# Reading a nanobody interface, mutation by mutation

The target is the secretion system C-terminal sorting domain-containing protein from a candidate division Zixibacteria bacterium.

Target sequence: MDSFLNTLNAQTTISYSLPKASLVTIDIYDLLGRKLETLVESNQEAGCYSVVWDAKDRSSGIYLCRIKAGEMSISRKMVLLK

Starting nanobody, numbered sequentially along the chain: EVQLVESGGGLVRAGGSLRLSCAASLRTPNLKIDIMGWFRQDPGKEREFVAAIDWDRGITSYPDSVKGRFTISKDNARNAVYLQMNNLKPEDTAVYYCAVIVWDRRTLLLGHYWGQGTQVTVSS

Here is the predicted structure of the unmutated complex.
């Protein structure tokens, strides 16, 4: 599983690729590790995906993202600028 | 794999200033500093976010309770952060913890590391 994060124009685009069908969960956390929301929770076929985090009700700052696909996980920081 | 050395706490009168310091030592080359920051905790309460700085771009983040009074800064050469605390109030009394979030290129996950904490006491 490959993934990368882009922040453009006060929105964050989360892109990832799945080598095989997996249950995908994408969660957003604050810096204390508290879950703020779930962006994706669904079964997805192998392929490339892109999802936009529109955090219009969140303050500018630093957030954390976890992408879980089956047994694999990736986590990254995200910077929200408004 | 990560060691944090923090200092600078103490006792100060309301309205005074303190400067906290924290340096990180990374023991392996697969770890990179992503974020450093400060949190604080009163006994019996949840740990509270105080300040953070993004290592790559130097973008800072603060809660409203400390904006305009506290400033976080970094020194890339020393892997260190500093928290300048001005106009301190009795409500700022807490144990202050340095924290670092590292990215591990082998596991593709973020790791959190915490310092031992330093007491800051603001007397009225």
């Amino acid at each position: 599983m490959d993934s990368f994060l882009n922040t453009l124009n006060a929105q964050t685009t989360i892109s990832y690729s799945l080598p095989k069908a997996s249950l995908v969960t994408i969660d957003i956390y604050d810096l204390l590790g508290r879950k703020l929301e779930t962006l994706v929770e669904s079964n997805q076929e192998a392929g490339c995906y892109s999802v936009v985090w529109d955090a219009k009700d969140r303050s500018s700052g630093i957030y954390l993202c976890r992408i879980k696909a089956g047994e694999m996980s990736i986590s990254r920081k995200m910077v929200l600028l408004k | 794999e990560v060691q944090l050395v923090e200092s600078g706490g103490g006792l100060v009168r309301a309205g005074g200033s303190l400067r906290l310091s924290c340096a990180a030592s990374l023991r392996t080359p697969n770890l990179k500093i992503d974020i450093m920051g400060w949190f604080r905790q009163d006994p019996g309460k949840e740990r509270e976010f105080v300040a953070a700085i993004d290592w790559d771009r130097g973008i800072t983040s603060y809660p409203d309770s400390v904006k305009g009074r506290f400033t976080i800064s970094k020194d890339n050469a020393r892997n260190a952060v500093y928290l300048q605390m001005n106009n301190l109030k009795p409500e700022d009394t807490a144990v202050y913890y340095c924290a670092v979030i590292v990215w591990d290129r082998r596991t593709l996950l973020l790791g959190h590391y915490w310092g031992q904490g330093t007491q800051v006491t603001v007397s009225s």

All structures and binding outcomes here are computed predictions, not measurements.

## The CDR3 and CDR2 contacts

Q: Which way does affinity move with tyrosine in place of the binder's Trp103 and tryptophan in place of Leu108?

A: Sharply downward, by prediction. In the starting design, these CDR3 residues rest against target Arg76 and Ile74 respectively. The variant has no reliable modelled pose, and either change in size could be responsible.

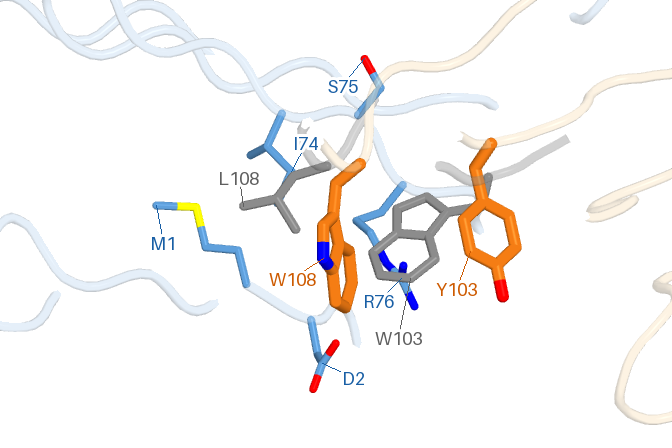
Tyrosine in place of Trp103 and tryptophan in place of Leu108 near target Ile74 and Arg76, with old side chains gray, new ones orange and target residues blue. In every panel, a dashed line is a polar contact in that particular model; some don't hold up in repeat predictions, and the text doesn't count them.

Q: How do serine in place of Arg57 and phenylalanine in place of Leu108 alter the interaction?

A: The predicted interaction is greatly diminished, with no dependable pose. Binder Arg57 only grazes target Val79, whereas Leu108 meets target Ile74 and pairs backbones with Ser75. An aromatic ring may fit poorly there, though neither mutation is isolated.

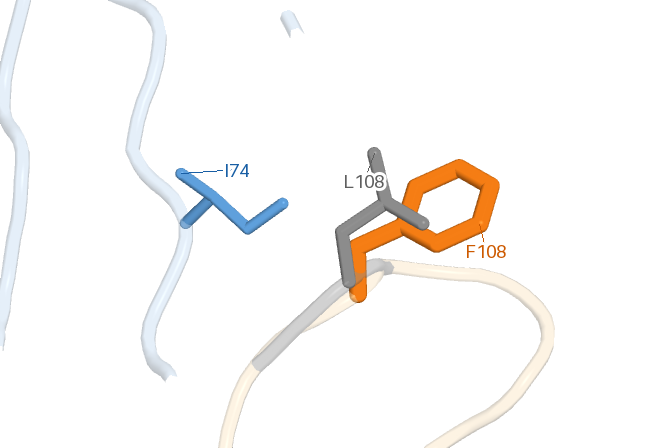
Phenylalanine in place of Leu108 beside target Ile74.

Q: Is aspartate in place of Ser61 deleterious to binding?

A: No, it is predicted to be advantageous. The CDR2 serine only brushes target Ser60, Gly61 and Ile62. Aspartate settles against the latter two and hydrogen-bonds to the Ile62 backbone, plausibly because its carboxylate reaches farther and readily accepts such bonds. This variant becomes the parent sequence.

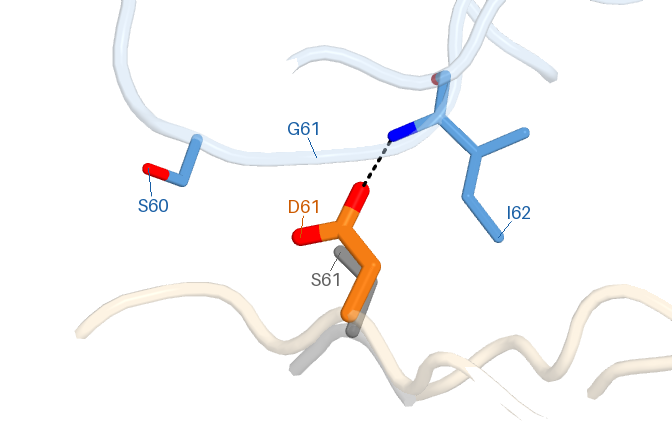
Aspartate in place of Ser61 beside target Ser60, Gly61 and Ile62.

## Along the target's strands

Q: Where does affinity go with glutamate in place of Leu108 and serine in place of Leu109?

A: Predicted affinity falls steeply. The backbone bond from position 108 to target Ser75 survives, but the leucines' packing against target Ser73 and Ile74 disappears, as does binder Trp103's hydrogen bond to Ser75. A new salt bridge from binder Asp34 to target Lys77 apparently cannot compensate.

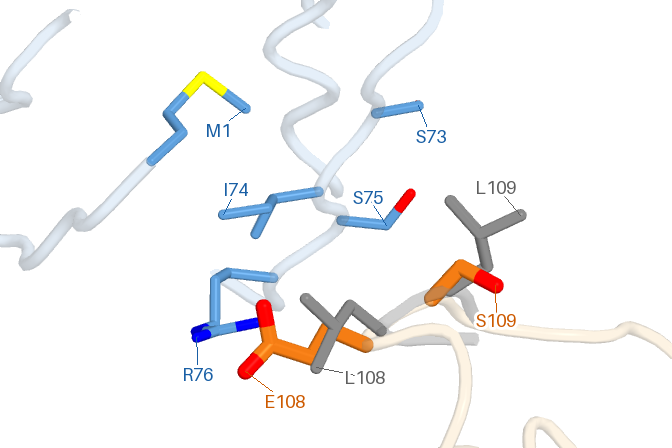
Glutamate in place of Leu108 and serine in place of Leu109 along target Ser73 to Arg76.

Q: What does glutamate in place of Leu108 do to the interaction by itself?

A: It greatly weakens the modelled interaction. Glutamate keeps the contacts with target Ile74 and Ser75 and adds a salt bridge to Arg76, but binder Leu110 loses its backbone bond to Ser75. The new charge pair may come at the cost of the loop's alignment.

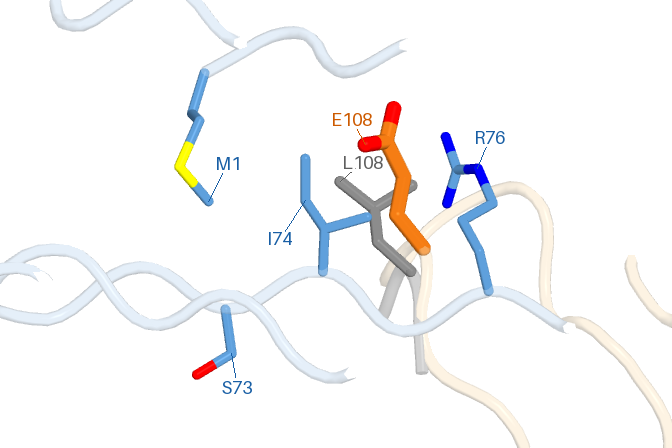
Glutamate in place of Leu108 near target Ile74 and Arg76.

Q: Are leucine in place of Ile35 and valine in place of Ile101 harmful to binding?

A: Yes, severely so in the prediction, which finds no convincing complex. Binder Ile35 lies against target Ile62 and Lys77, and binder Ile101 against target Leu64. Both replacements remain hydrophobic, suggesting that exact shape matters in at least one position.

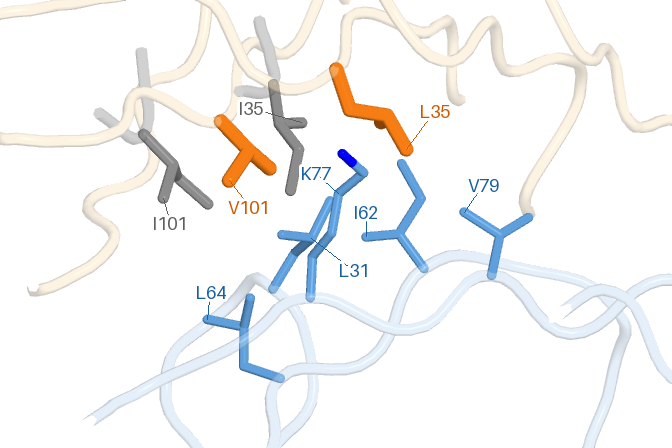
Leucine in place of Ile35 and valine in place of Ile101 near target Ile62, Leu64 and Lys77.

Q: In which direction does serine in place of Leu109 move affinity?

A: Far downward, as computed, leaving no reliable pose. Leucine covers target Ser73 and Ile74, and a small polar serine probably cannot replace that nonpolar surface.

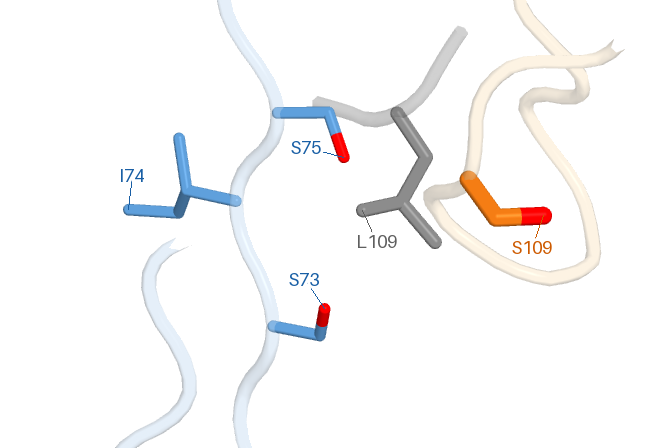
Serine in place of Leu109 beside target Ser73, Ile74 and Ser75.

Q: How do asparagine in place of Thr107 and glutamate in place of Leu108 change the interaction?

A: The predicted interaction is diminished. Either residue at 107 only skims target Ser73. Binder Glu108 and Asp34 gain salt bridges to target Arg76 and Lys77 respectively, but Trp103 loses its bond to target Ser75 and Leu110 leaves target Leu64. The contacts do not explain why this costs less than glutamate alone.

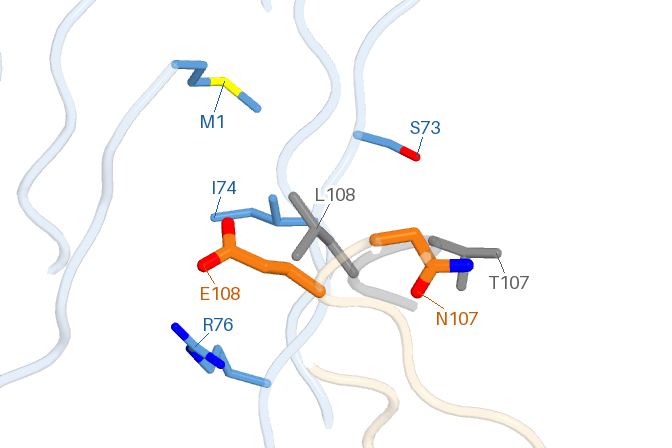
Asparagine in place of Thr107 and glutamate in place of Leu108 near target Ser73, Ile74 and Arg76.

## Target Lys77 and the surrounding surface

Q: Is asparagine in place of Asp56 detrimental to binding?

A: Yes, the predicted loss is large, and the pose becomes uncertain. Binder Asp56 forms a salt bridge with target Lys77. Asparagine is similar in size but neutral, so the charge is probably what matters.

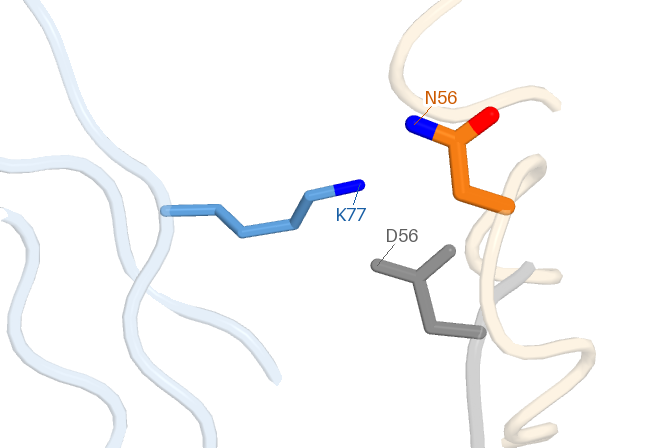
Asparagine in place of Asp56 beside target Lys77.

Q: Which way does affinity shift with leucine in place of Asp61 and glycine in place of Leu110?

A: Steeply downward in the model, with no trustworthy pose. Leucine's side chain cannot make aspartate's hydrogen bond to target Ile62, and glycine removes the side chain lying against target Leu64, Ser75 and Arg76. Either loss could explain the result.

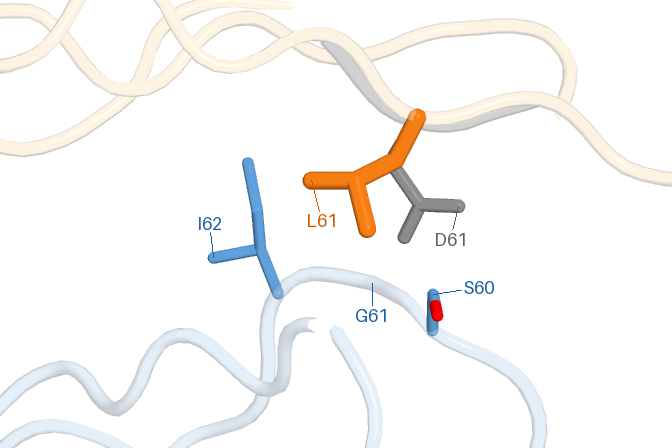
Leucine in place of Asp61, overlaid on the parent's pose near target Ser60, Gly61 and Ile62.

Q: How do valine in place of Ile53 and alanine in place of Leu109 affect the interaction?

A: The computed interaction is much weaker, with no settled arrangement. Binder Ile53 hardly reaches target Ile62, while Leu109 sits against target Ser73 and Ile74. Lost packing at 109 would fit the serine result, though valine may contribute.

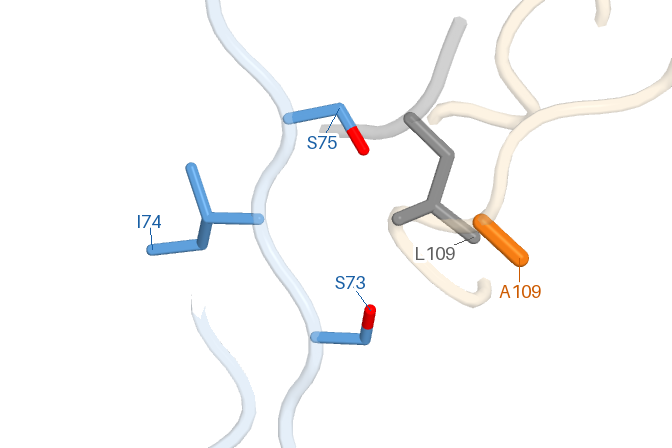
Alanine in place of Leu109 beside target Ser73, Ile74 and Ser75.

Q: Do glutamine in place of Asp34 and valine in place of Asp54 harm binding?

A: Yes, predicted binding suffers heavily, and no credible pose remains. Both aspartates engage target Lys77, Asp34 through packing and a backbone hydrogen bond, Asp54 through a salt bridge. Removing two negative charges probably leaves the lysine poorly accommodated.

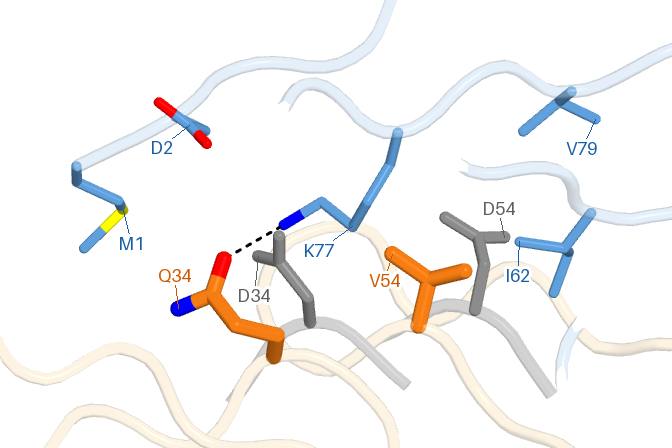
Glutamine in place of Asp34 and valine in place of Asp54 near target Ile62, Lys77 and Val79.

Q: Where does asparagine in place of Asp34 take affinity?

A: Far lower, by prediction, without a dependable pose. Asparagine could in principle keep the backbone bond to target Lys77, so aspartate's charge appears to matter even without a steady salt bridge in the parent sequence.

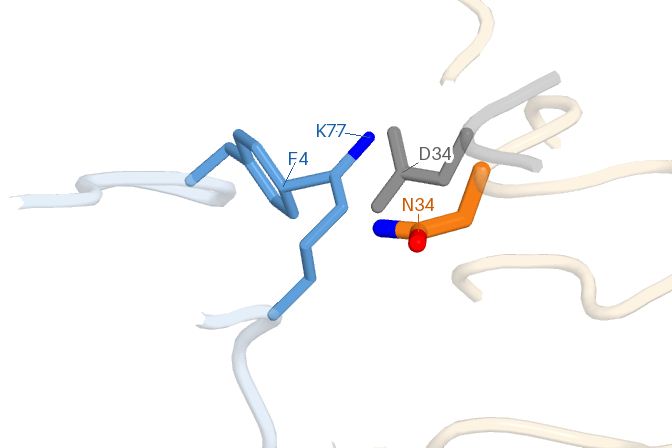
Asparagine in place of Asp34 near target Phe4 and Lys77.

Q: How do proline in place of Ile53 and threonine in place of Leu109 alter the interaction?

A: They greatly diminish the predicted interaction, leaving the pose unresolved. Binder Ile53 scarcely meets target Ile62, but proline could distort CDR2. Threonine offers less hydrophobic surface than leucine to target Ser73 and Ile74. The two effects cannot be separated.

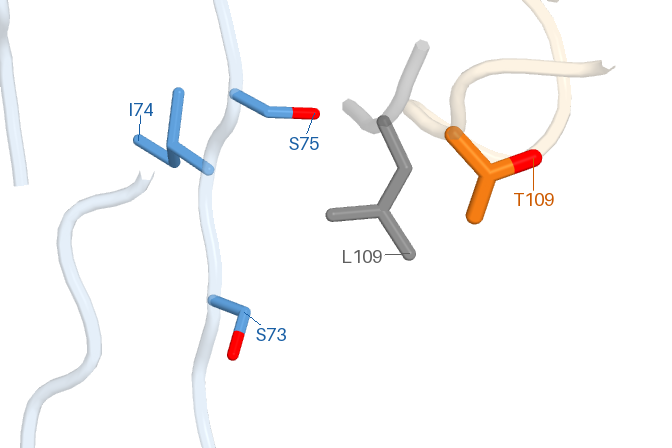
Threonine in place of Leu109, overlaid on the parent's pose beside target Ser73, Ile74 and Ser75.

Q: Are serine in place of Asp54 and methionine in place of Ile59 deleterious to binding?

A: Yes, strongly so in the model, which cannot place the binder reliably. Serine cannot keep the salt bridge to target Lys77, and flexible methionine may fit target Val79 and Leu81 less snugly than isoleucine. Either could be responsible.

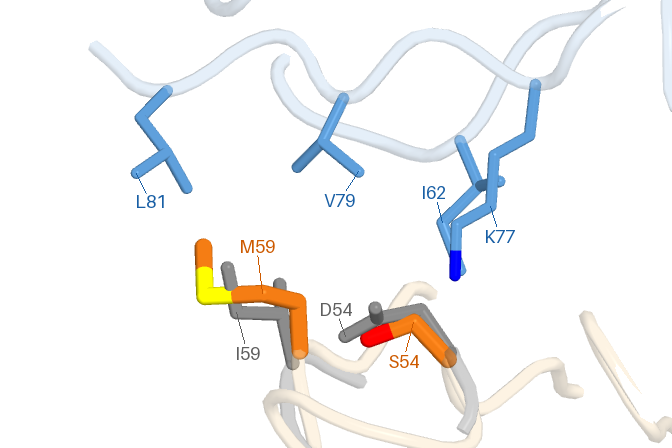
Serine in place of Asp54 and methionine in place of Ile59, overlaid on the parent's pose near target Lys77, Val79 and Leu81.

## CDR3 and the edges of the site

Q: Which direction does affinity take with valine in place of Leu109?

A: Computed affinity drops sharply. Valine only grazes target Ser73 to Ser75. Binder Trp103 and His112 lose hydrogen bonds to target Ser75 and Leu31 respectively, and Leu110 leaves target Leu64, although Asp34 gains a salt bridge to target Lys77. Leucine's reach seems to help seat the whole loop.

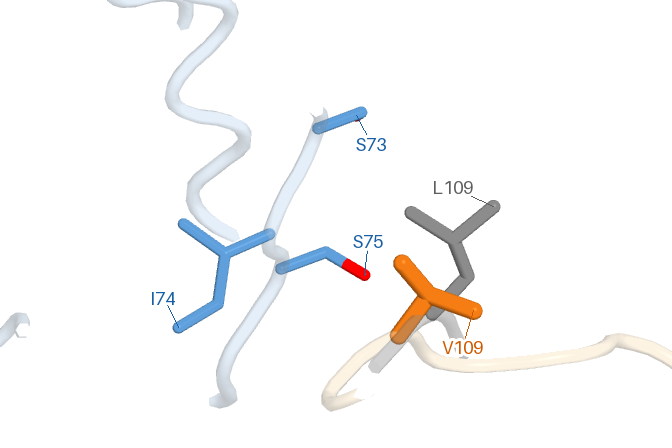
Valine in place of Leu109 beside target Ser73, Ile74 and Ser75.

Q: What do glutamate in place of Leu108 and tyrosine in place of His112 do to the interaction?

A: The predicted interaction is enhanced. Tyrosine keeps histidine's hydrogen bond to the target Leu31 backbone, adds one to the Gly33 backbone, and lies against Leu31 and Leu64. Glutamate retains leucine's contacts with target Ile74 and Ser75. Since glutamate alone fares much worse, the gain points to tyrosine, whose ring and hydroxyl suit nonpolar side chains beside exposed backbone. Both mutations enter the parent sequence.

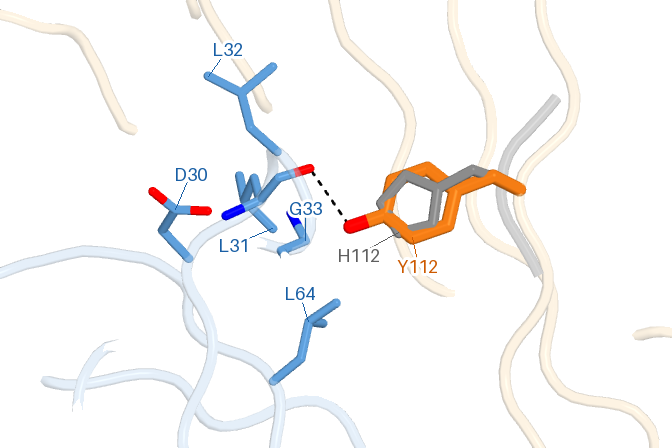
Tyrosine in place of His112 near target Leu31, Gly33 and Leu64.

Q: Are isoleucine in place of Arg57 and glutamine in place of Glu108 harmful to binding?

A: No, together they are predicted to be advantageous. Arginine skims target Val79 and Leu81, while isoleucine makes no consistent contact. Glutamine preserves the contacts with target Ile74 and Ser75, and binder Lys32 now approaches the like-charged target Lys77. These contacts do not explain the gain. Both mutations are kept.

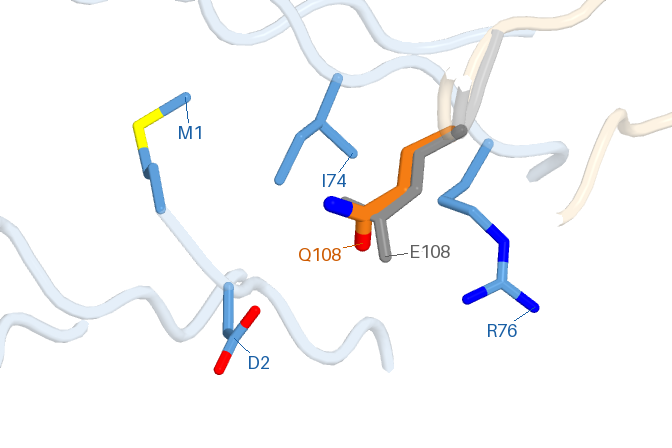
Glutamine in place of Glu108 near target Ile74 and Arg76.

## The whole interface

The best design carries Ile57, Asp61, Gln108 and Tyr112. Its interface is confidently modelled, and its predicted binding is far better than that of the starting nanobody.

Final sequence: EVQLVESGGGLVRAGGSLRLSCAASLRTPNLKIDIMGWFRQDPGKEREFVAAIDWDIGITDYPDSVKGRFTISKDNARNAVYLQMNNLKPEDTAVYYCAVIVWDRRTQLLGYYWGQGTQVTVSS

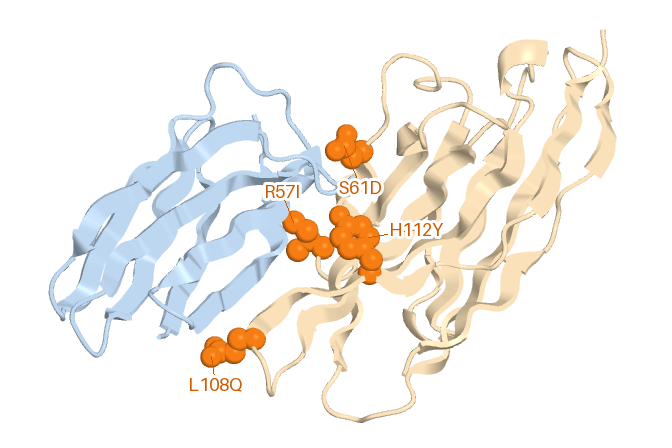
The final complex, with the target pale blue, the binder pale orange and side chains that differ from the start as orange spheres.

The predictions favor aspartates at binder positions 34, 54 and 56 around target Lys77, and side chains that hydrogen-bond to target backbone: Asp61, Trp103 and Tyr112. They also favor keeping the hydrophobic fit of binder Leu109 and Leu110 along target Ser73 to Arg76, Ile35 against target Ile62, and Ile59 against target Val79 and Leu81. Of these, only Leu109 is tested alone. Framework Phe39 and Phe49, never varied, cover target Leu31 and Leu32.

Position 108 pairs backbones with target Ser75 and accepts glutamine in the final setting, while both variants with an aromatic residue there fare poorly. The predictions argue against neutralizing the aspartates around target Lys77, shortening binder Leu109, or gaining a salt bridge at the expense of CDR3's hydrogen bonds and packing.